Tuning an antibody Fv against an archaeal HTH protein

The starting design is an antibody Fv modelled against an HTH domain-containing protein from a Candidatus Aenigmatarchaeota archaeon, lying across the target's helices and neighbouring loops.

Target, possibly one domain of the protein: MKNNFRERILELLKSRPDGLTILDISIQLRANRNTITKYIYELSGAGVINQRRIGVAKLCSLSKYARRDK

Starting design: VH: EVKLQESGPSLVKPSQTLSLTCSVTGDSFSAKAWSWIRQFPGNRLEYMGFVLTETFINYNPSLKSRISITRDTSKNQYYLDLNSVTTEDTAVYYCANFRLQYWGQGTTVTVSS VL: DIELTQSPATLSVTPGNSVSISCRASQSLLDDDGKIRLFWYQQKSHESPRLLIKYASTLESGIPSRFSGSGSGTDFTLSINSVETEDLAVYFCQQGLILPATFGGGTKLEIK

Structure prediction before any mutation:
């Protein structure tokens, strides 16, 4: 069965504009952390996701440029 | 190296649909987002939108009712459809990656009777 | 939309002299990740735009070091030190902070 983690990550981050850590994402999607890291690297490299540091945490969020208006 | 190439008709009649294809080589097409930009006579550049997946697409609000951007990952191609064109849609049309780092050479589309 | 205002519209220079091109944004271009989403492009006649400067001040790979960018917030400058005849082009700033991406109106650099 083909996994759609790319779309699931994007949809999750759309609902969480303040961002989530890779650990948070892996827990919420019930997925291996290394798998989520791979997709986060891919999406970040494309410019769709930003990563930023807040204290000790590194948060992933949709770039403002990639966000869909409703 | 990423290479993008636009193709499609150079002349379109008013009220018809302008349809363009961008062919992409040298990159992981299905994993990345791809953009359309146009440049009017007089040099003004307008960003039109991007496609990342079949369900993750964004359009310039000024074009929202007329524009469709789609892709075919089996062909490494993505497409622009612009409906109900007028002479004001006459421009050079560019495809580019999401970060606007790599651009095609552009294709001139003239909307005229 | 974020408006970008470039000045001057046209600039004429003798080779070897230096020039600066201004771009002013209608709002701050600083993103939540600390990056400034301002980019500079060069467009020669009958060519597509070529990226020169990313994130306001970072030189794109393969671009001559005589090009540089500076600024923060809303005010940005592209500088060309010791202009060469090959620098004849129109120069654009572009913001990539908020959709739709927008471009400045362009600055035409003419060589005397």
């Amino acid at each position: 069965m083909k996994n759609n983690f790319r779309e699931r990550i994007l949809e999750l981050l759309k609902s969480r504009p303040d961002g989530l850590t890779i650990l948070d994402i892996s827990i919420q999607l019930r997925a291996n952390r290394n798998t989520i890291t791979k997709y986060i690297y891919e999406l970040s490299g494309a410019g769709v996701i930003n990563q930023r540091r807040i204290g000790v945490a590194k948060l992933c969020s949709l770039s403002k440029y990639a966000r869909r208006d409703k | 190296e990423v290479k993008l190439q636009e193709s499609g008709p150079s002349l379109v009649k008013p009220s018809q649909t302008l349809s363009l294809t961008c062919s992409v080589t040298g990159d992981s097409f299905s994993a990345k987002a791809w953009s359309w930009i146009r440049q009017f006579p007089g040099n003004r550049l307008e960003y039109m939108g991007f496609v990342l997946t079949e369900t993750f697409i964004n359009y310039n609000p000024s074009l929202k009712s007329r524009i469709s951007i789609t892709r075919d990952t089996s062909k490494n191609q993505y497409y622009l459809d612009l409906n109900s064109v007028t002479t004001e849609d006459t421009a050079v049309y560019y495809c580019a990656n999401f970060r606007l780092q790599y651009w095609g050479q552009g294709t001139t589309v003239t909307v005229s009777s | 939309d974020i408006e970008l205002t470039q000045s001057p519209a046209t600039l004429s220079v003798t080779p070897g002299n230096s020039v600066s091109i201004s771009c002013r944004a209608s709002q701050s271009l600083l993103d939540d990740d600390g990056k400034i989403r301002l980019f500079w492009y060069q467009q020669k006649s009958h060519e597509s735009p070529r990226l020169l400067i990313k994130y306001a001040s970072t030189l794109e790979s393969g671009i001559p070091s005589r090009f540089s960018g500076s600024g923060s917030g809303t005010d940005f400058t592209l500088s060309i030190n010791s202009v060469e005849t090959e620098d004849l082009a129109v120069y654009f700033c572009q913001q990539g902070l908020i959709l739709p991406a927008t471009f400045g109106g362009g600055t035409k650099l003419e060589i005397k």

Numbering runs sequentially along each chain. In CDR-H2, heavy-chain L52 and F56 rest on target L10, while heavy-chain N58 hydrogen-bonds to the backbone of target A66. In CDR-H3, heavy-chain F98 spans target G47, V48, Y65 and A66. CDR-L3 gathers around target Y65, and light-chain D32 forms a salt bridge with target K64.

All structures and outcomes here come from computation, with nothing measured. Each mutant is made from and compared with the reference, the best design so far.

1. Is heavy-chain F98H likely to gain or lose affinity? Likely neither; predicted affinity roughly holds, and the reference stays. The smaller, more polar CDR-H3 ring keeps target G47 and Y65 but releases V48 and A66. New contacts elsewhere, including a hydrogen bond from heavy-chain T55 to target E7, may offset the lost packing.

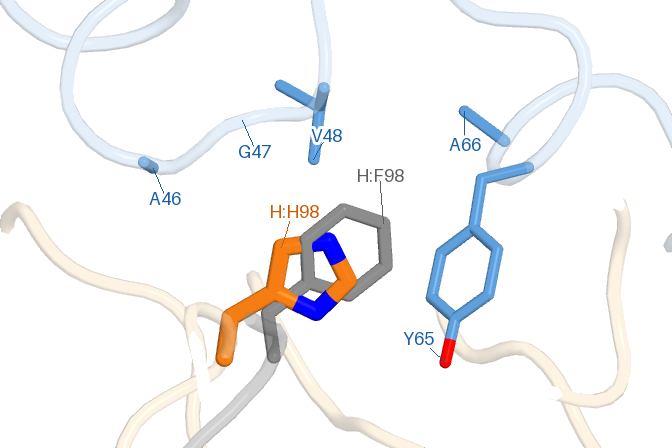
Heavy-chain F98H, with the old side chain gray, the new one orange, and target G47, V48, Y65 and A66 blue. Dashes in these pictures mark polar contacts in a single prediction; only those that persist from model to model count as bonds in the text.

2. In what direction, if any, would heavy-chain L52R move binding? Sharply downward, by prediction, so it is discarded. This CDR-H2 leucine lies against target L10 and V48, a nonpolar patch that probably accommodates a long, charged side chain poorly. The mutant has no reliable placement to confirm this.

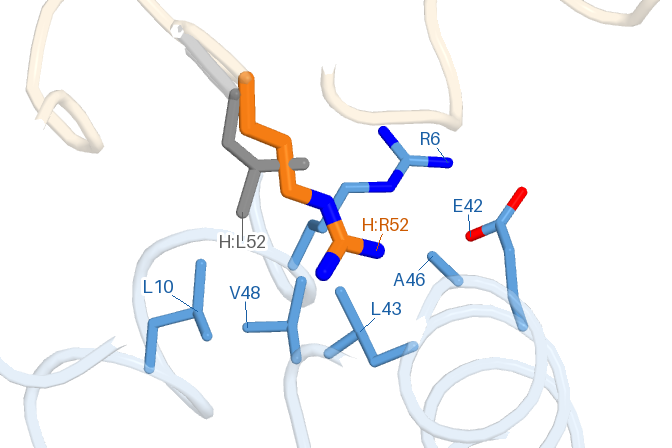
Heavy-chain L52R, overlaid on the reference pose, near target L10, L43 and V48.

3. What is the verdict on light-chain L99V? Detrimental to predicted binding, so leucine stays. In CDR-L3 it presses against target Y65. Valine is shorter and branches near the backbone, so it may fall short of that ring, though the mutant's pose is uncertain.

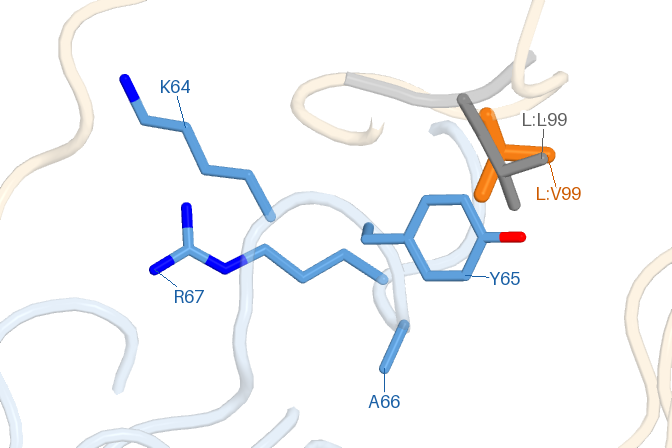
Light-chain L99V beside target K64, Y65 and A66.

4. Does heavy-chain L52M+T53N+F98Y with light-chain L99G give tighter, looser or the same binding? Looser, as computed, and none is kept. The original residues touch target L10 and V48, E7, and the Y65 loop from CDR-H2, CDR-H3 and CDR-L3. Glycine removes a side chain that meets target Y65, but without a dependable pose or separate mutants, blame cannot be assigned.

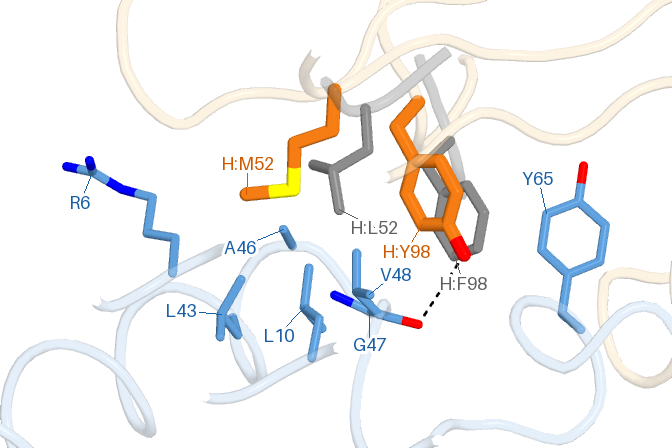
Heavy-chain L52M+F98Y near target L10, V48 and Y65.

5. Does light-chain L97F+A101N undermine what the reference does well? Yes, predicted binding weakens, and the pair is dropped. In CDR-L3, light-chain L97 shares a backbone hydrogen bond with target Y65, and light-chain A101 sits against that tyrosine. Larger side chains might crowd this arrangement, although the mutant cannot be placed with confidence.

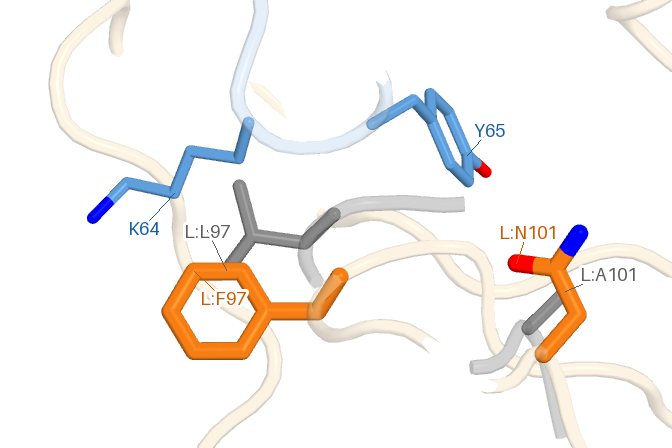
Light-chain L97F+A101N beside target K64 and Y65.

6. How does binding shift, if at all, with light-chain D31N? It is predicted to shift downward, so the reference stands. This CDR-L1 aspartate only grazes target N50 and K64, and the mutant's pose is unresolved, so contacts explain little. Asparagine keeps the size but removes the charge, suggesting a lost attraction to the lysine.

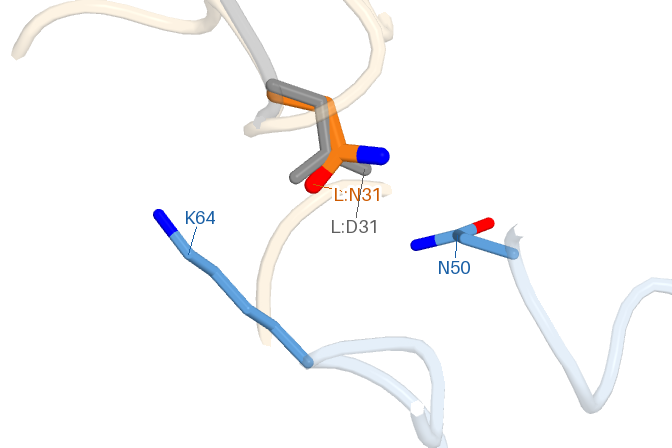
Light-chain D31N near target N50 and K64.

7. Is heavy-chain K32G likely to gain or lose affinity? It is predicted to gain, and becomes the reference. The CDR-H1 lysine leans on target A46, whereas glycine only brushes target R6 and A46, and heavy-chain R99 takes up packing on that alanine. Removing bulk and positive charge near target R6 may let the surfaces settle together.

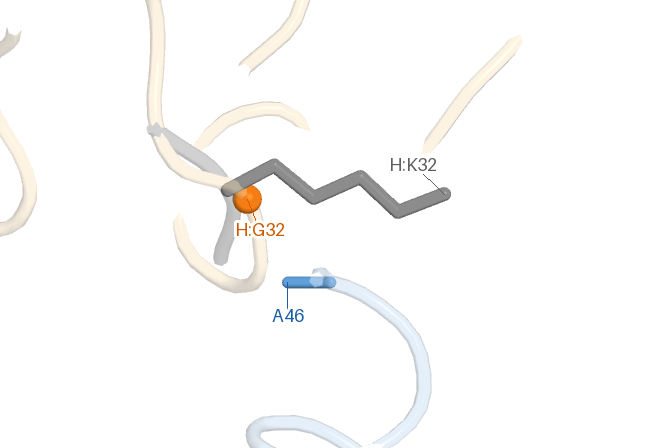
Heavy-chain K32G beside target A46.

8. Which way, if any, would heavy-chain F98H+R99V move binding? Strongly upward, by prediction, and both mutations carry forward. Histidine trades packing on target G47 and V48 for hydrogen bonds with target Y65. Valine gives up arginine's bonds to the backbone of target S44 and G45, making only glancing contact. Since histidine alone changes little in the starting design, its benefit may depend on a smaller CDR-H3 neighbour; the credit belongs to the pair.

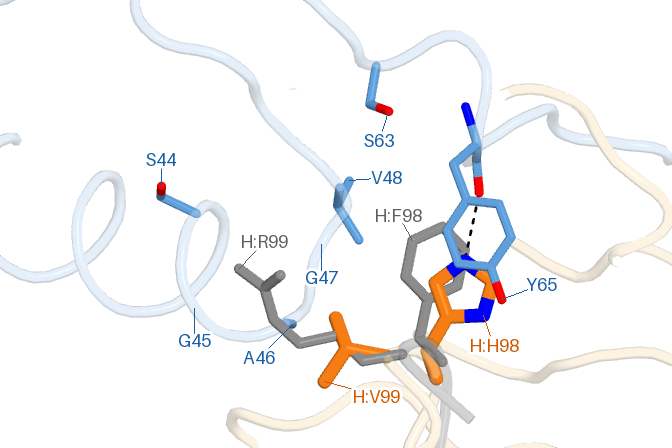
Heavy-chain F98H+R99V near target S44, G45, G47 and Y65.

9. What is the verdict on heavy-chain S30P+T55R+Y59W with light-chain G96I? Severely detrimental to predicted binding, so all are rejected. In the reference, the backbone of heavy-chain T55 bonds to target R68, while the other positions make little or no contact. Arginine might repel target R68, and adding proline or replacing glycine could distort loops, but no trustworthy pose separates these possibilities.

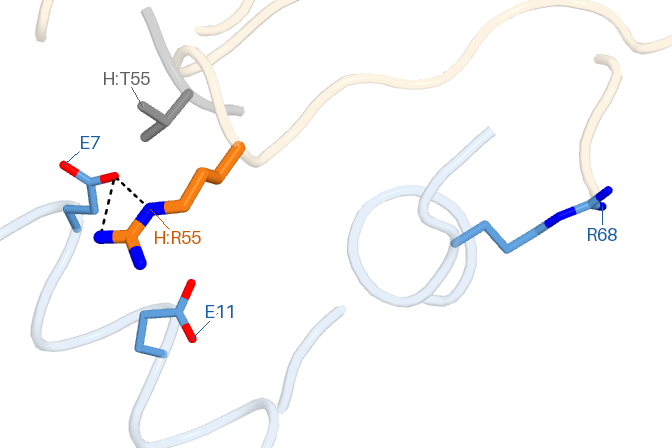
Heavy-chain T55R near target E7, E11 and R68.

10. Is binding tighter, looser or the same with light-chain L99F? Tighter, as modelled, giving a new reference. Leucine contacts target Y65 and A66; phenylalanine lies against target Y65 and R68 and adds a backbone-to-backbone hydrogen bond with target K64. A broad aromatic face plausibly suits tyrosine and arginine neighbours, consistent with the smaller valine faring worse.

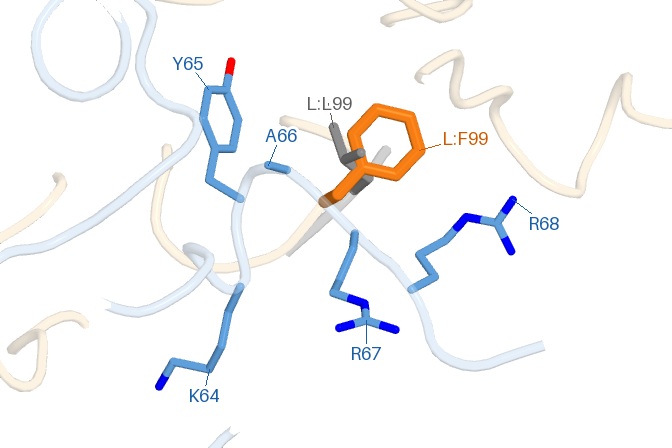
Light-chain L99F beside target K64, Y65 and R68.

11. Does light-chain D32W+D33H undermine the reference's strengths? Yes, predicted binding falls steeply, and the pair is set aside. In CDR-L1, light-chain D32 now hydrogen-bonds to target N50 and forms a salt bridge with target R52, while light-chain D33 skims the same strand. Replacing both acids with rings may cost attraction and add crowding, though the resulting pose is unreliable.

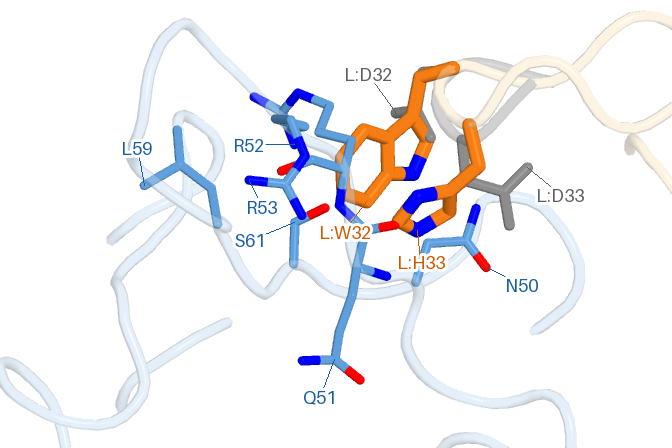
Light-chain D32W+D33H, overlaid on the reference pose, near target N50, Q51 and R52.

12. Can you tell how binding shifts, if at all, with heavy-chain L52A? It hardly shifts in the prediction, so the reference remains. Leucine touches target L10, L43 and V48, whereas alanine scarcely reaches V48. Heavy-chain F56 picks up target V48 and L62, perhaps compensating for the missing bulk.

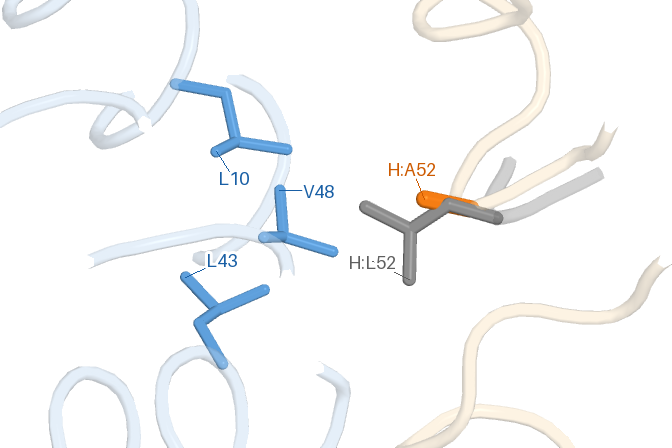
Heavy-chain L52A near target L10, L43 and V48.

13. Is heavy-chain H98F+V99R likely to gain or lose affinity? It is expected to lose a great deal, and is not adopted. This reversal restores phenylalanine's wider packing and arginine's bonds to target S44 and G45, but sacrifices histidine's hydrogen bonds with target Y65. Those bonds appear to be worth more than the contacts regained.

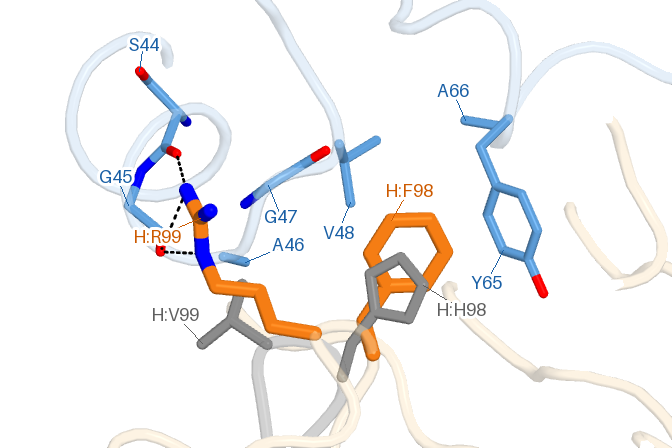
Heavy-chain H98F+V99R near target S44, G45, V48 and Y65.

14. In what direction, if any, would heavy-chain L52V+V99I with light-chain D31E+D32N move binding? Upward, as computed, and this becomes the reference. Heavy-chain V52 retains only target V48, heavy-chain F56 gains target V48 and L62, and heavy-chain I99 remains peripheral. Light-chain E31 keeps the bond to target N50 and adds a salt bridge to target K64, plausibly through its longer reach. Light-chain N32 still rests on target R52 but loses aspartate's salt bridge and hydrogen bond. No single mutation can be credited.

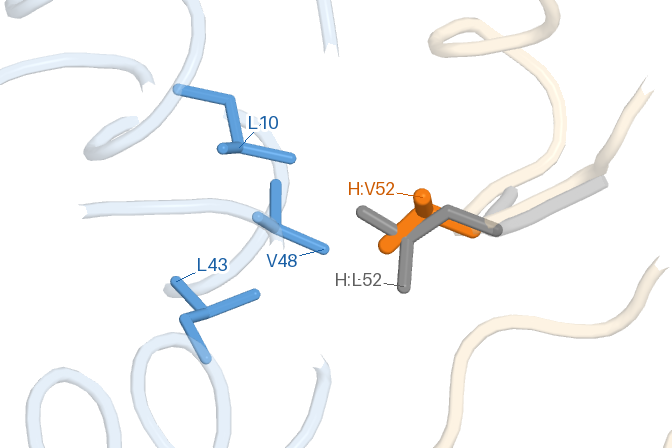
Heavy-chain L52V near target L10, L43 and V48.

15. What is the verdict on heavy-chain H98V with light-chain P100D? Highly detrimental to predicted binding, so neither is retained. Valine still touches target Y65 but loses histidine's hydrogen bonds and its contact with target G47. In CDR-L3, aspartate, like proline, only skirts target R68. The missing bonds are a likely cause, though removing proline could also loosen its loop.

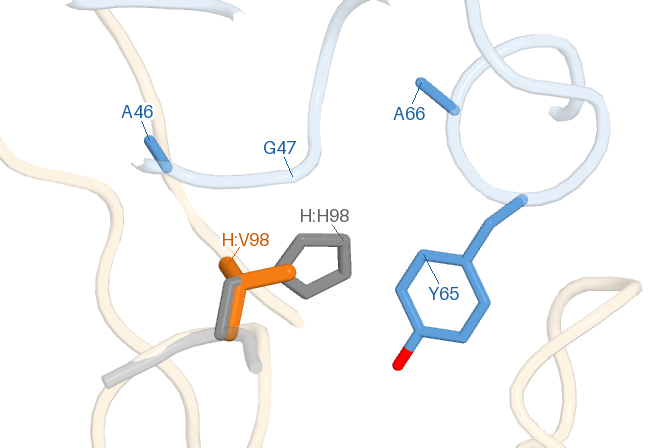
Heavy-chain H98V beside target G47 and Y65.

16. Does heavy-chain N58Y give tighter, looser or the same binding? Much looser, by prediction, so asparagine stays. Tyrosine preserves the hydrogen bond to the backbone of target A66 and adds packing on target A66, R68 and D69. However, heavy-chain F50 loses target A66, and heavy-chain F56 loses target V48 and L62. The larger ring may push its CDR-H2 neighbours off more valuable contacts.

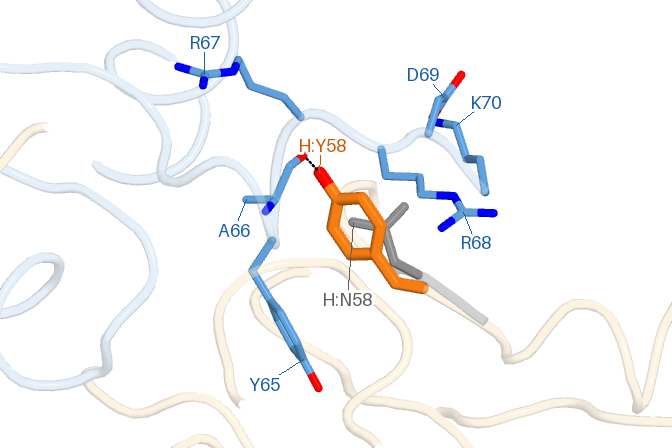
Heavy-chain N58Y beside target A66, R68 and D69.

The best design is mutant 14, predicted to bind far better than the start. It carries heavy-chain K32G+L52V+F98H+R99I and light-chain D31E+D32N+L99F.

Final design: VH: EVKLQESGPSLVKPSQTLSLTCSVTGDSFSAGAWSWIRQFPGNRLEYMGFVVTETFINYNPSLKSRISITRDTSKNQYYLDLNSVTTEDTAVYYCANHILQYWGQGTTVTVSS VL: DIELTQSPATLSVTPGNSVSISCRASQSLLENDGKIRLFWYQQKSHESPRLLIKYASTLESGIPSRFSGSGSGTDFTLSINSVETEDLAVYFCQQGLIFPATFGGGTKLEIK

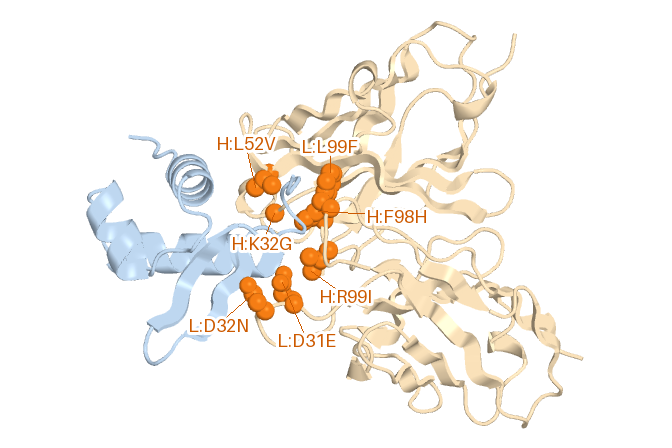
The final complex, with the target pale blue, the binder pale orange, and side chains that differ from the start as orange spheres.

The predictions favor a binder built around the target's K64 to R68 loop, especially Y65. They prefer a hydrogen-bonding histidine at heavy-chain 98 paired with valine or isoleucine at 99, and an aromatic ring at light-chain 99. Light-chain L97 and A101 complete the fit around that tyrosine.

On the target's nonpolar L10, V48 and L62 patch, the favored arrangement has heavy-chain F56 doing most of the packing, a modest aliphatic residue at heavy-chain 52, and compact heavy-chain N58 bonding to the nearby target backbone. At the edges, the predictions favor glycine over lysine at heavy-chain 32 and an acid at light-chain 31, facing target K64.

They disfavor arginine at heavy-chain 52, tyrosine at heavy-chain 58, a smaller side chain at light-chain 99, and bulky rings at light-chain 32 and 33 together. Added packing appears a poor trade when it displaces the Y65 hydrogen bonds or the contacts on the nonpolar patch.